The target is the bacterial divalent-cation tolerance protein CutA.

Target sequence: MNDPLLVLTTYPDQEGAERLAAELVRARLAACVNVLPAVRSFYLWEGRENSGTEHQLFIKTRDALYPQVESAILDAHPYELPEIIATTISRGLPGYLNWIESSTS

Starting minibinder sequence: SILRRIAKRLLRKNEALRDSGDFDAMVALIDEIMKHHKQPMIQLSLSILKNAAEQRVDYKYIYRKVKVILEYLIRQ

Predicted structure:
């Protein structure tokens, strides 16, 4: 039993985000990766307000693959502390969820 | 831009260091990148890699991550 997993990460430029997305699919670490239009991130750094533009990735994968997905993101990412978080996909179209499993096996 | 040209020059330096195992040269390279490229998350990432290089930990990983950073900076 392997739960479908949605992994969220960001990448600081479009070309890099698309390269990462393609690599994840090519390596069968994700069934599909969405690369969204640019988003604005707001945060504090060294006590100062900062903001920047990033590109959000939605990575559809399996829970068992999370460590490999995390490693692939870290390997391609210019940050040492990139945003990488995940949540279980608790419901979905059954054929689509089956496809996530078959595409990553 | 001038920052892109700097990043290209620094990428060539990183490539020359690829198999050298020269942590001191890697620290110097990281310092040079930090001097020119001030983005907060890049600064943080370079400081983490610099510390690893100063501790003589995992040269090949540091080389690879510096390469990823420089390739990103060249695209800017």
């Amino acid at each position: 039993m392997n739960d479908p997993l949605l992994v969220l990460t960001t990448y600081p430029d479009q070309e890099g985000a698309e390269r990462l997305a393609a690599e994840l699919v090519r390596a069968r670490l994700a069934a599909c990766v969405n690369v969204l239009p640019a988003v604005r991130s707001f945060y504090l750094w060294e006590g100062r307000e900062n903001s920047g533009t990033e590109h959000q990735l939605f990575i559809k994968t399996r829970d068992a693959l999370y460590p490999q997905v995390e490693s692939a993101i870290l390997d391609a990412h210019p940050y040492e502390l990139p945003e990488i978080i995940a949540t279980t996909i608790s419901r979905g179209l059954p054929g689509y969820l089956n496809w996530i499993e078959s595409s990553t096996s | 831009s001038i920052l892109r040209r700097i990043a290209k020059r620094l990428l060539r330096k990183n490539e020359a260091l690829r198999d050298s195992g020269d942590f001191d040269a890697m620290v110097a390279l990281i310092d040079e990148i930090m001097k020119h490229h001030k983005q907060p998350m890049i600064q943080l990432s370079l400081s983490i890699l610099k510390n690893a290089a100063e501790q003589r930990v995992d040269y090949k990983y540091i080389y690879r991550k510096v390469k990823v950073i420089l390739e990103y900076l060249i695209r800017q």

All structures and binding effects here are computed, with mutants judged by a model's score for the interface rather than by measurement.

The binder mutation Y72D scores far below the starting design. Y72, on binder helix 4, rests against target loop residues P12, D13 and P78, while the mutant has no confidently placed complex. Aspartate probably covers the prolines poorly and brings a negative charge close to target D13.

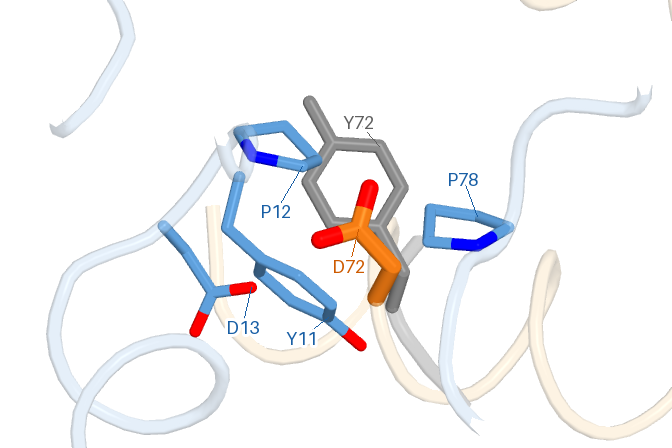
Y72D beside target Y11, P12, D13 and P78, with the old side chain in gray, the new one in orange and target residues in blue. The close-ups each come from a single predicted structure, whose polar contacts are dashed; the text counts only contacts that most of the models share.

Y72R is also a much poorer predicted binder. Arginine could in principle pair with target D13, but again the model cannot place the binder reliably. With both signs faring badly, the patch formed by the target prolines seems to disfavor charge.

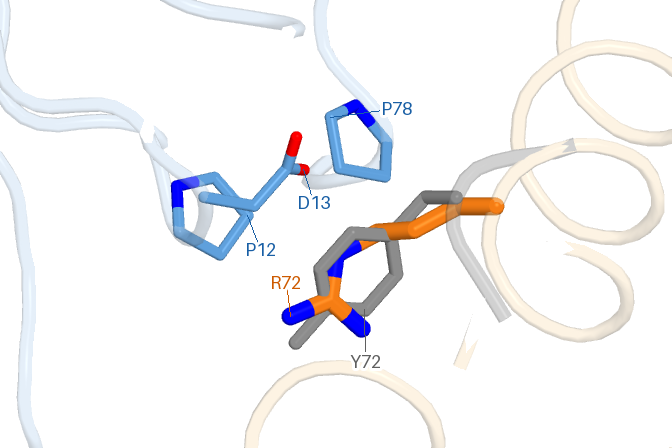
Y72R with target P12, D13 and P78.

L44H, on binder helix 3, is superior by the score. The leucine lies against target L81, whereas the histidine meets target W45, and binder S45 gains a hydrogen bond to the backbone of target P78. A flat imidazole ring may suit the tryptophan's broad face. This mutant becomes the parent sequence, the base for further mutations.

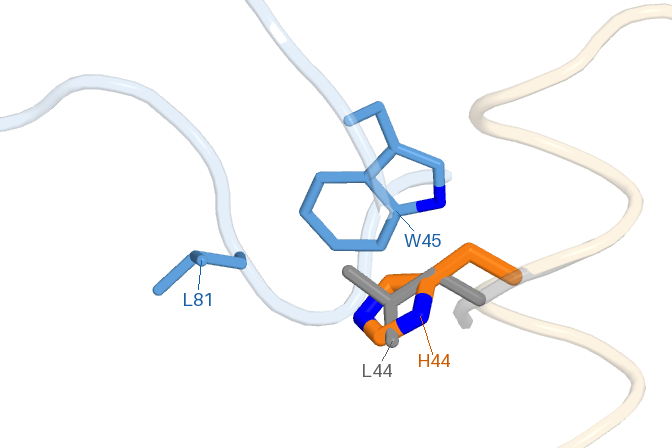
L44H with target W45 and L81.

Y72F scores level with the parent sequence and is not kept. Phenylalanine touches the same target residues, P12, D13 and P78, so the tyrosine hydroxyl appears to add little.

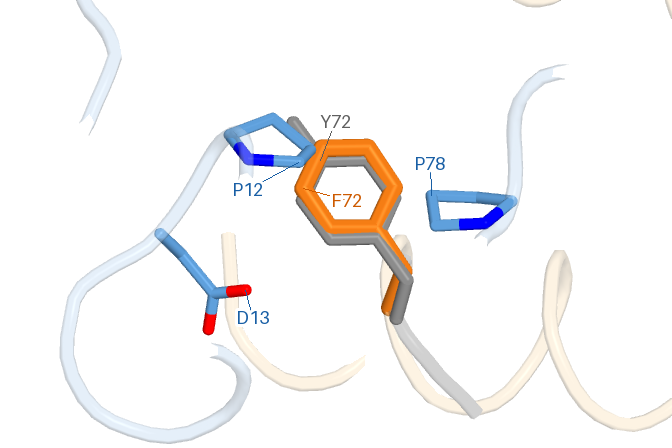
Y72F with target P12, D13 and P78.

S45V is far inferior by the score. This helix 3 serine sits against target Y79 and E80 and hydrogen-bonds to the backbone of target P78 and E80. With valine, no reliable binding arrangement emerges. Its branched side chain lacks the hydroxyl and probably crowds a spot where the two chains come very close.

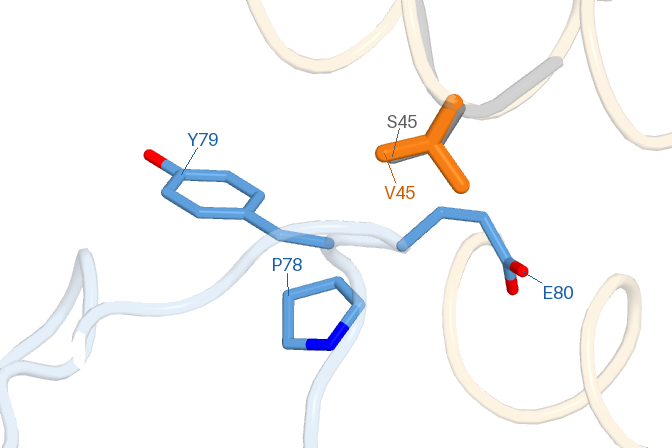
S45V, laid onto the parent sequence's pose, with target P78, Y79 and E80.

With H37F, the score is essentially unchanged, and the parent sequence stands. The position lies in a binder loop, where neither residue makes a lasting contact with the target.

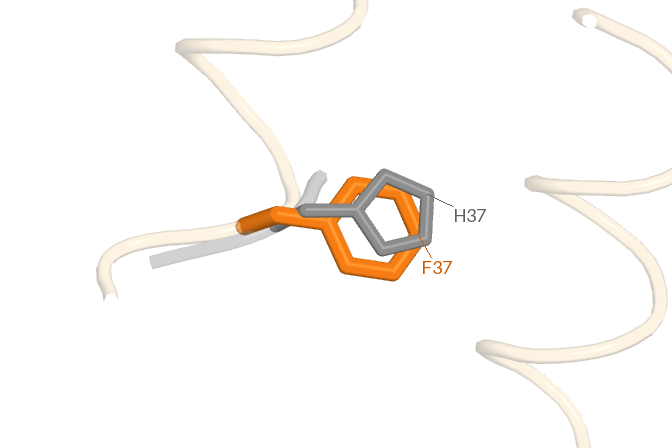
H37F, with no target residue near enough to be drawn.

R75K is a poorer predicted binder. On binder helix 4, the arginine forms a salt bridge with target D13 and touches target E15, despite the nearby positive charge of target R19. Lysine loses both contacts and lies against R19 instead.

The rest of the interface shifts too. Binder I42, H44 and I48 gain contacts, but binder S45 and V68 lose theirs with target P78, as does binder Y72 with target D13. Arginine's longer reach and broad guanidinium group probably matter more than positive charge alone.

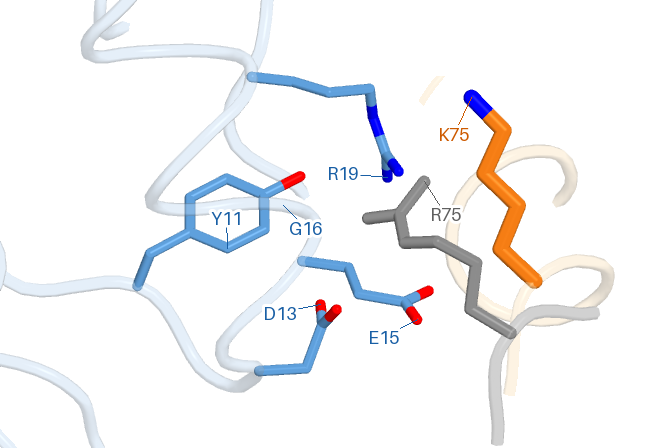
R75K with target Y11, D13, E15, G16 and R19.

Y72L scores about the same as the parent sequence and is set aside. Leucine still covers target P12, D13 and P78, which suggests that this patch does not need an aromatic ring.

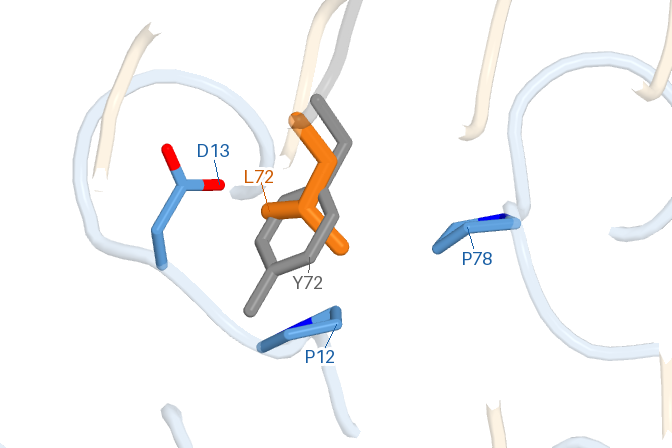
Y72L with target P12, D13 and P78.

I69L, on binder helix 4, scores above the parent sequence and is carried forward. Isoleucine packs against target P78, while leucine only grazes it in this model, and binder S45 loses its hydrogen bond to the P78 backbone. These contacts do not explain the gain, though leucine is generally the better helix former.

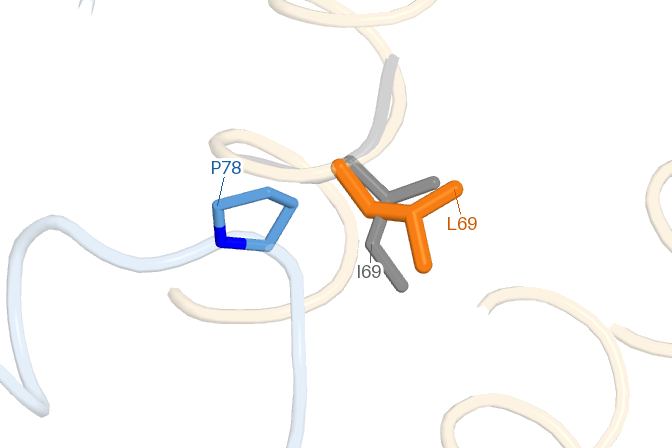
I69L with target P78.

The double mutant Y61R and Y72F is a much better predicted binder and becomes the parent sequence. On binder helix 4, Y61 touches and hydrogen-bonds to target E80, and R61 replaces this with a salt bridge. F72 retains the tyrosine's contacts with target P12, D13 and P78.

Since Y72F alone made no real difference in an earlier parent sequence, Y61R is the likelier source of the gain, although it is not tested alone. Target E80 now has two positive partners, binder R61 and K65.

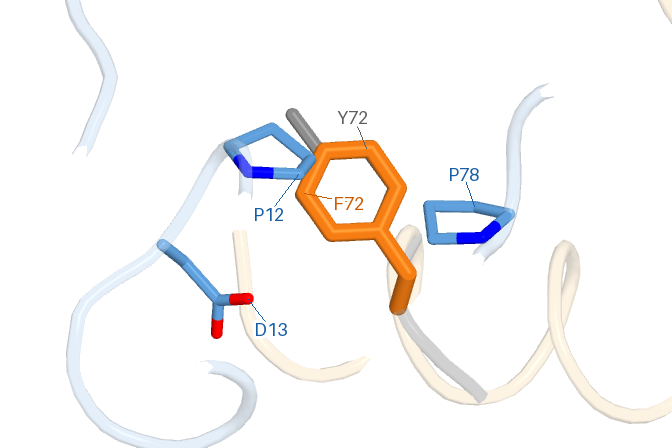
The Y72F mutation of the double mutant, with target P12, D13 and P78.

L49R scores far below the parent sequence. The leucine, on binder helix 3, lies against target E80. Arginine forms a salt bridge with that residue, and binder S45 regains its hydrogen bond to the target P78 backbone, so the contacts alone look favorable. One possible reason for the drop is that a third positive charge crowds binder R61 and K65 while removing nonpolar cover from the glutamate's side chain.

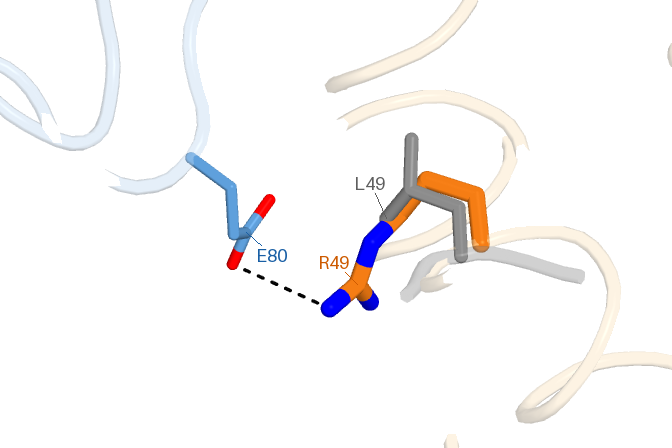
L49R with target E80.

F72Q is neither superior nor inferior by the score, so phenylalanine stays. Glutamine still lies against target P12 and P78, and it hydrogen-bonds to target D13 where the ring simply touches it. Binder R64 gains packing and a backbone hydrogen bond with target D75, and binder R75 gains a hydrogen bond to target Y11. Position 72 thus appears to accept a polar residue when it is uncharged.

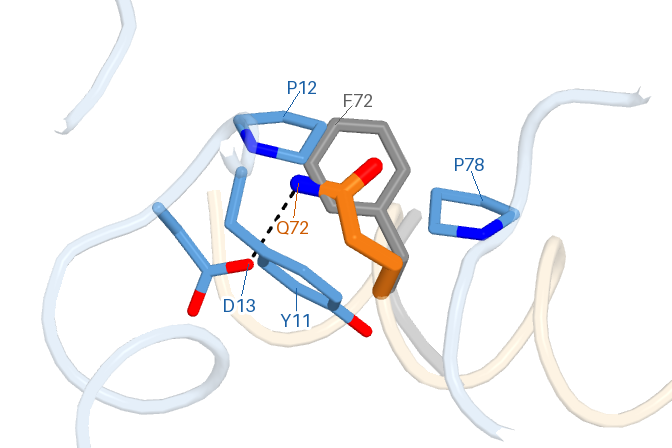
F72Q with target Y11, P12, D13 and P78.

I42F, on binder helix 3, is far inferior by the score. Isoleucine only brushes target Y79 in the parent sequence, whereas phenylalanine packs against it. The added contact does not account for the result, but the larger ring may fit poorly between the chains.

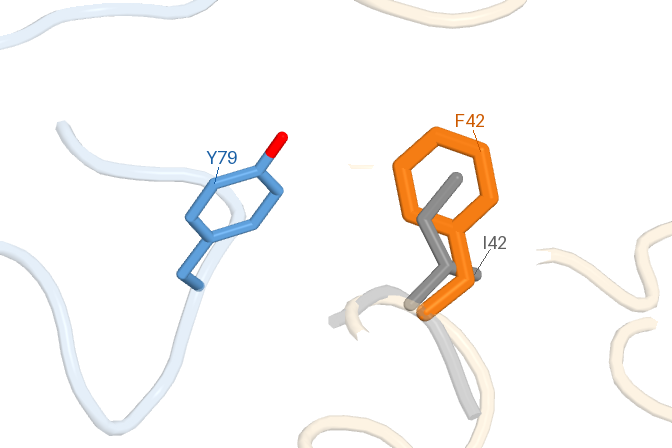
I42F with target Y79.

Combining L49R and F72N gives a much poorer predicted binder. Binder R49 again trades packing for a salt bridge with target E80. N72 keeps the ring's contacts with target P12 and P78 and hydrogen-bonds to target D13, which binder R75 now packs against as well.

Meanwhile, binder K65 loses both its salt bridge to target E80 and its hydrogen bond to the target Y79 backbone, consistent with competition around the glutamate. L49R alone already causes a large drop, so the effect of asparagine remains unclear.

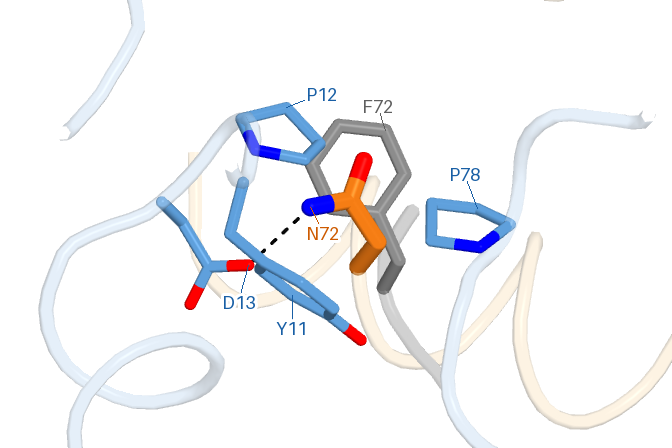
The F72N mutation of the double mutant, with target Y11, P12, D13 and P78.

M41Q scores below the parent sequence. The methionine, on binder helix 3, spans target W45 and Y79, while glutamine keeps only Y79. The two side chains are similar in length, so the polar amide is probably a poorer match for these aromatic rings than the thioether.

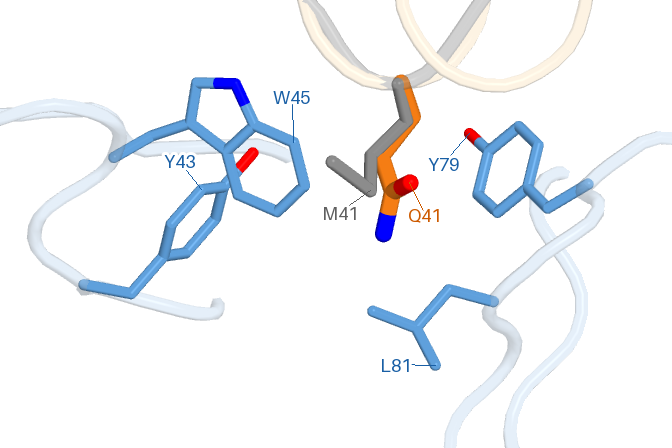
M41Q with target Y43, W45, Y79 and L81.

P40L together with R75E is far inferior by the score. On binder helix 3, proline touches target W45, and leucine adds a contact with target N50. At binder position 75, glutamate pairs with target R19, but it gives up the arginine's salt bridge to target D13 and contact with target E15, and places a like charge beside D13.

Binder Q76 gains a hydrogen bond to target D13, while binder K65 loses its bond to the target Y79 backbone and binder V68 leaves target H77 and P78. The charge reversal is a plausible cause given R75K, but neither mutation is tested alone.

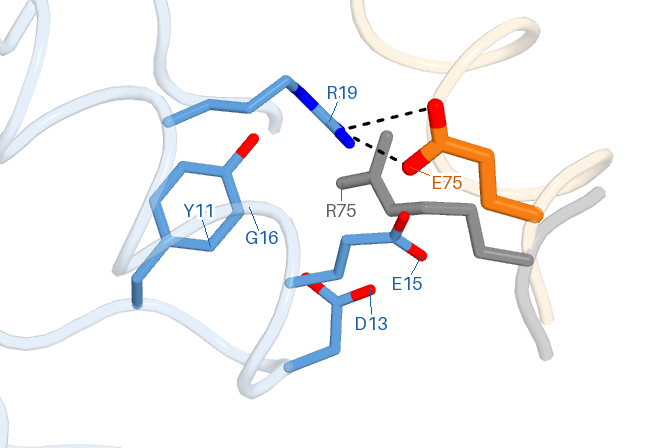
The R75E mutation of the double mutant, with target Y11, D13, E15, G16 and R19.

The best design overall carries L44H, Y61R, I69L and Y72F. It scores far above the starting design, and its interface is predicted with confidence.

Final sequence: SILRRIAKRLLRKNEALRDSGDFDAMVALIDEIMKHHKQPMIQHSLSILKNAAEQRVDYKRIYRKVKVLLEFLIRQ

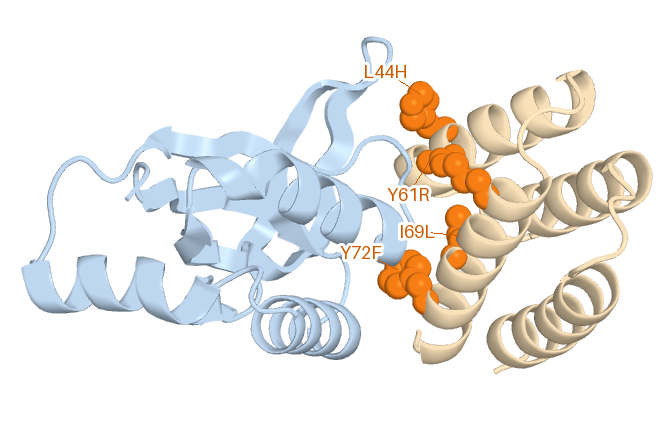
The final complex, with the target in pale blue, the binder in pale orange and the side chains that differ from the start as orange spheres.

The predictions favor a binder that grips the target's H77 to E80 loop with two helices. Target E80 is best served by positive partners at binder R61 and K65 and nonpolar packing from I48 and L49. Binder K65 also hydrogen-bonds to the backbone of target L74, H77 and Y79, and the small, polar binder S45 to that of E80. Around target W45 and Y79, the model prefers methionine at binder position 41 and histidine at 44, with P40 alongside.

Target P78 is covered by binder V68, L69 and an uncharged residue at 72, where tyrosine, phenylalanine, leucine and glutamine all serve. Arginine is the favored residue at binder position 75, pairing with target D13. On the binder, the predictions argue against a charge at 72, valine at 45, phenylalanine at 42, glutamine at 41, lysine at 75 and an extra arginine at 49, even though that arginine makes a salt bridge.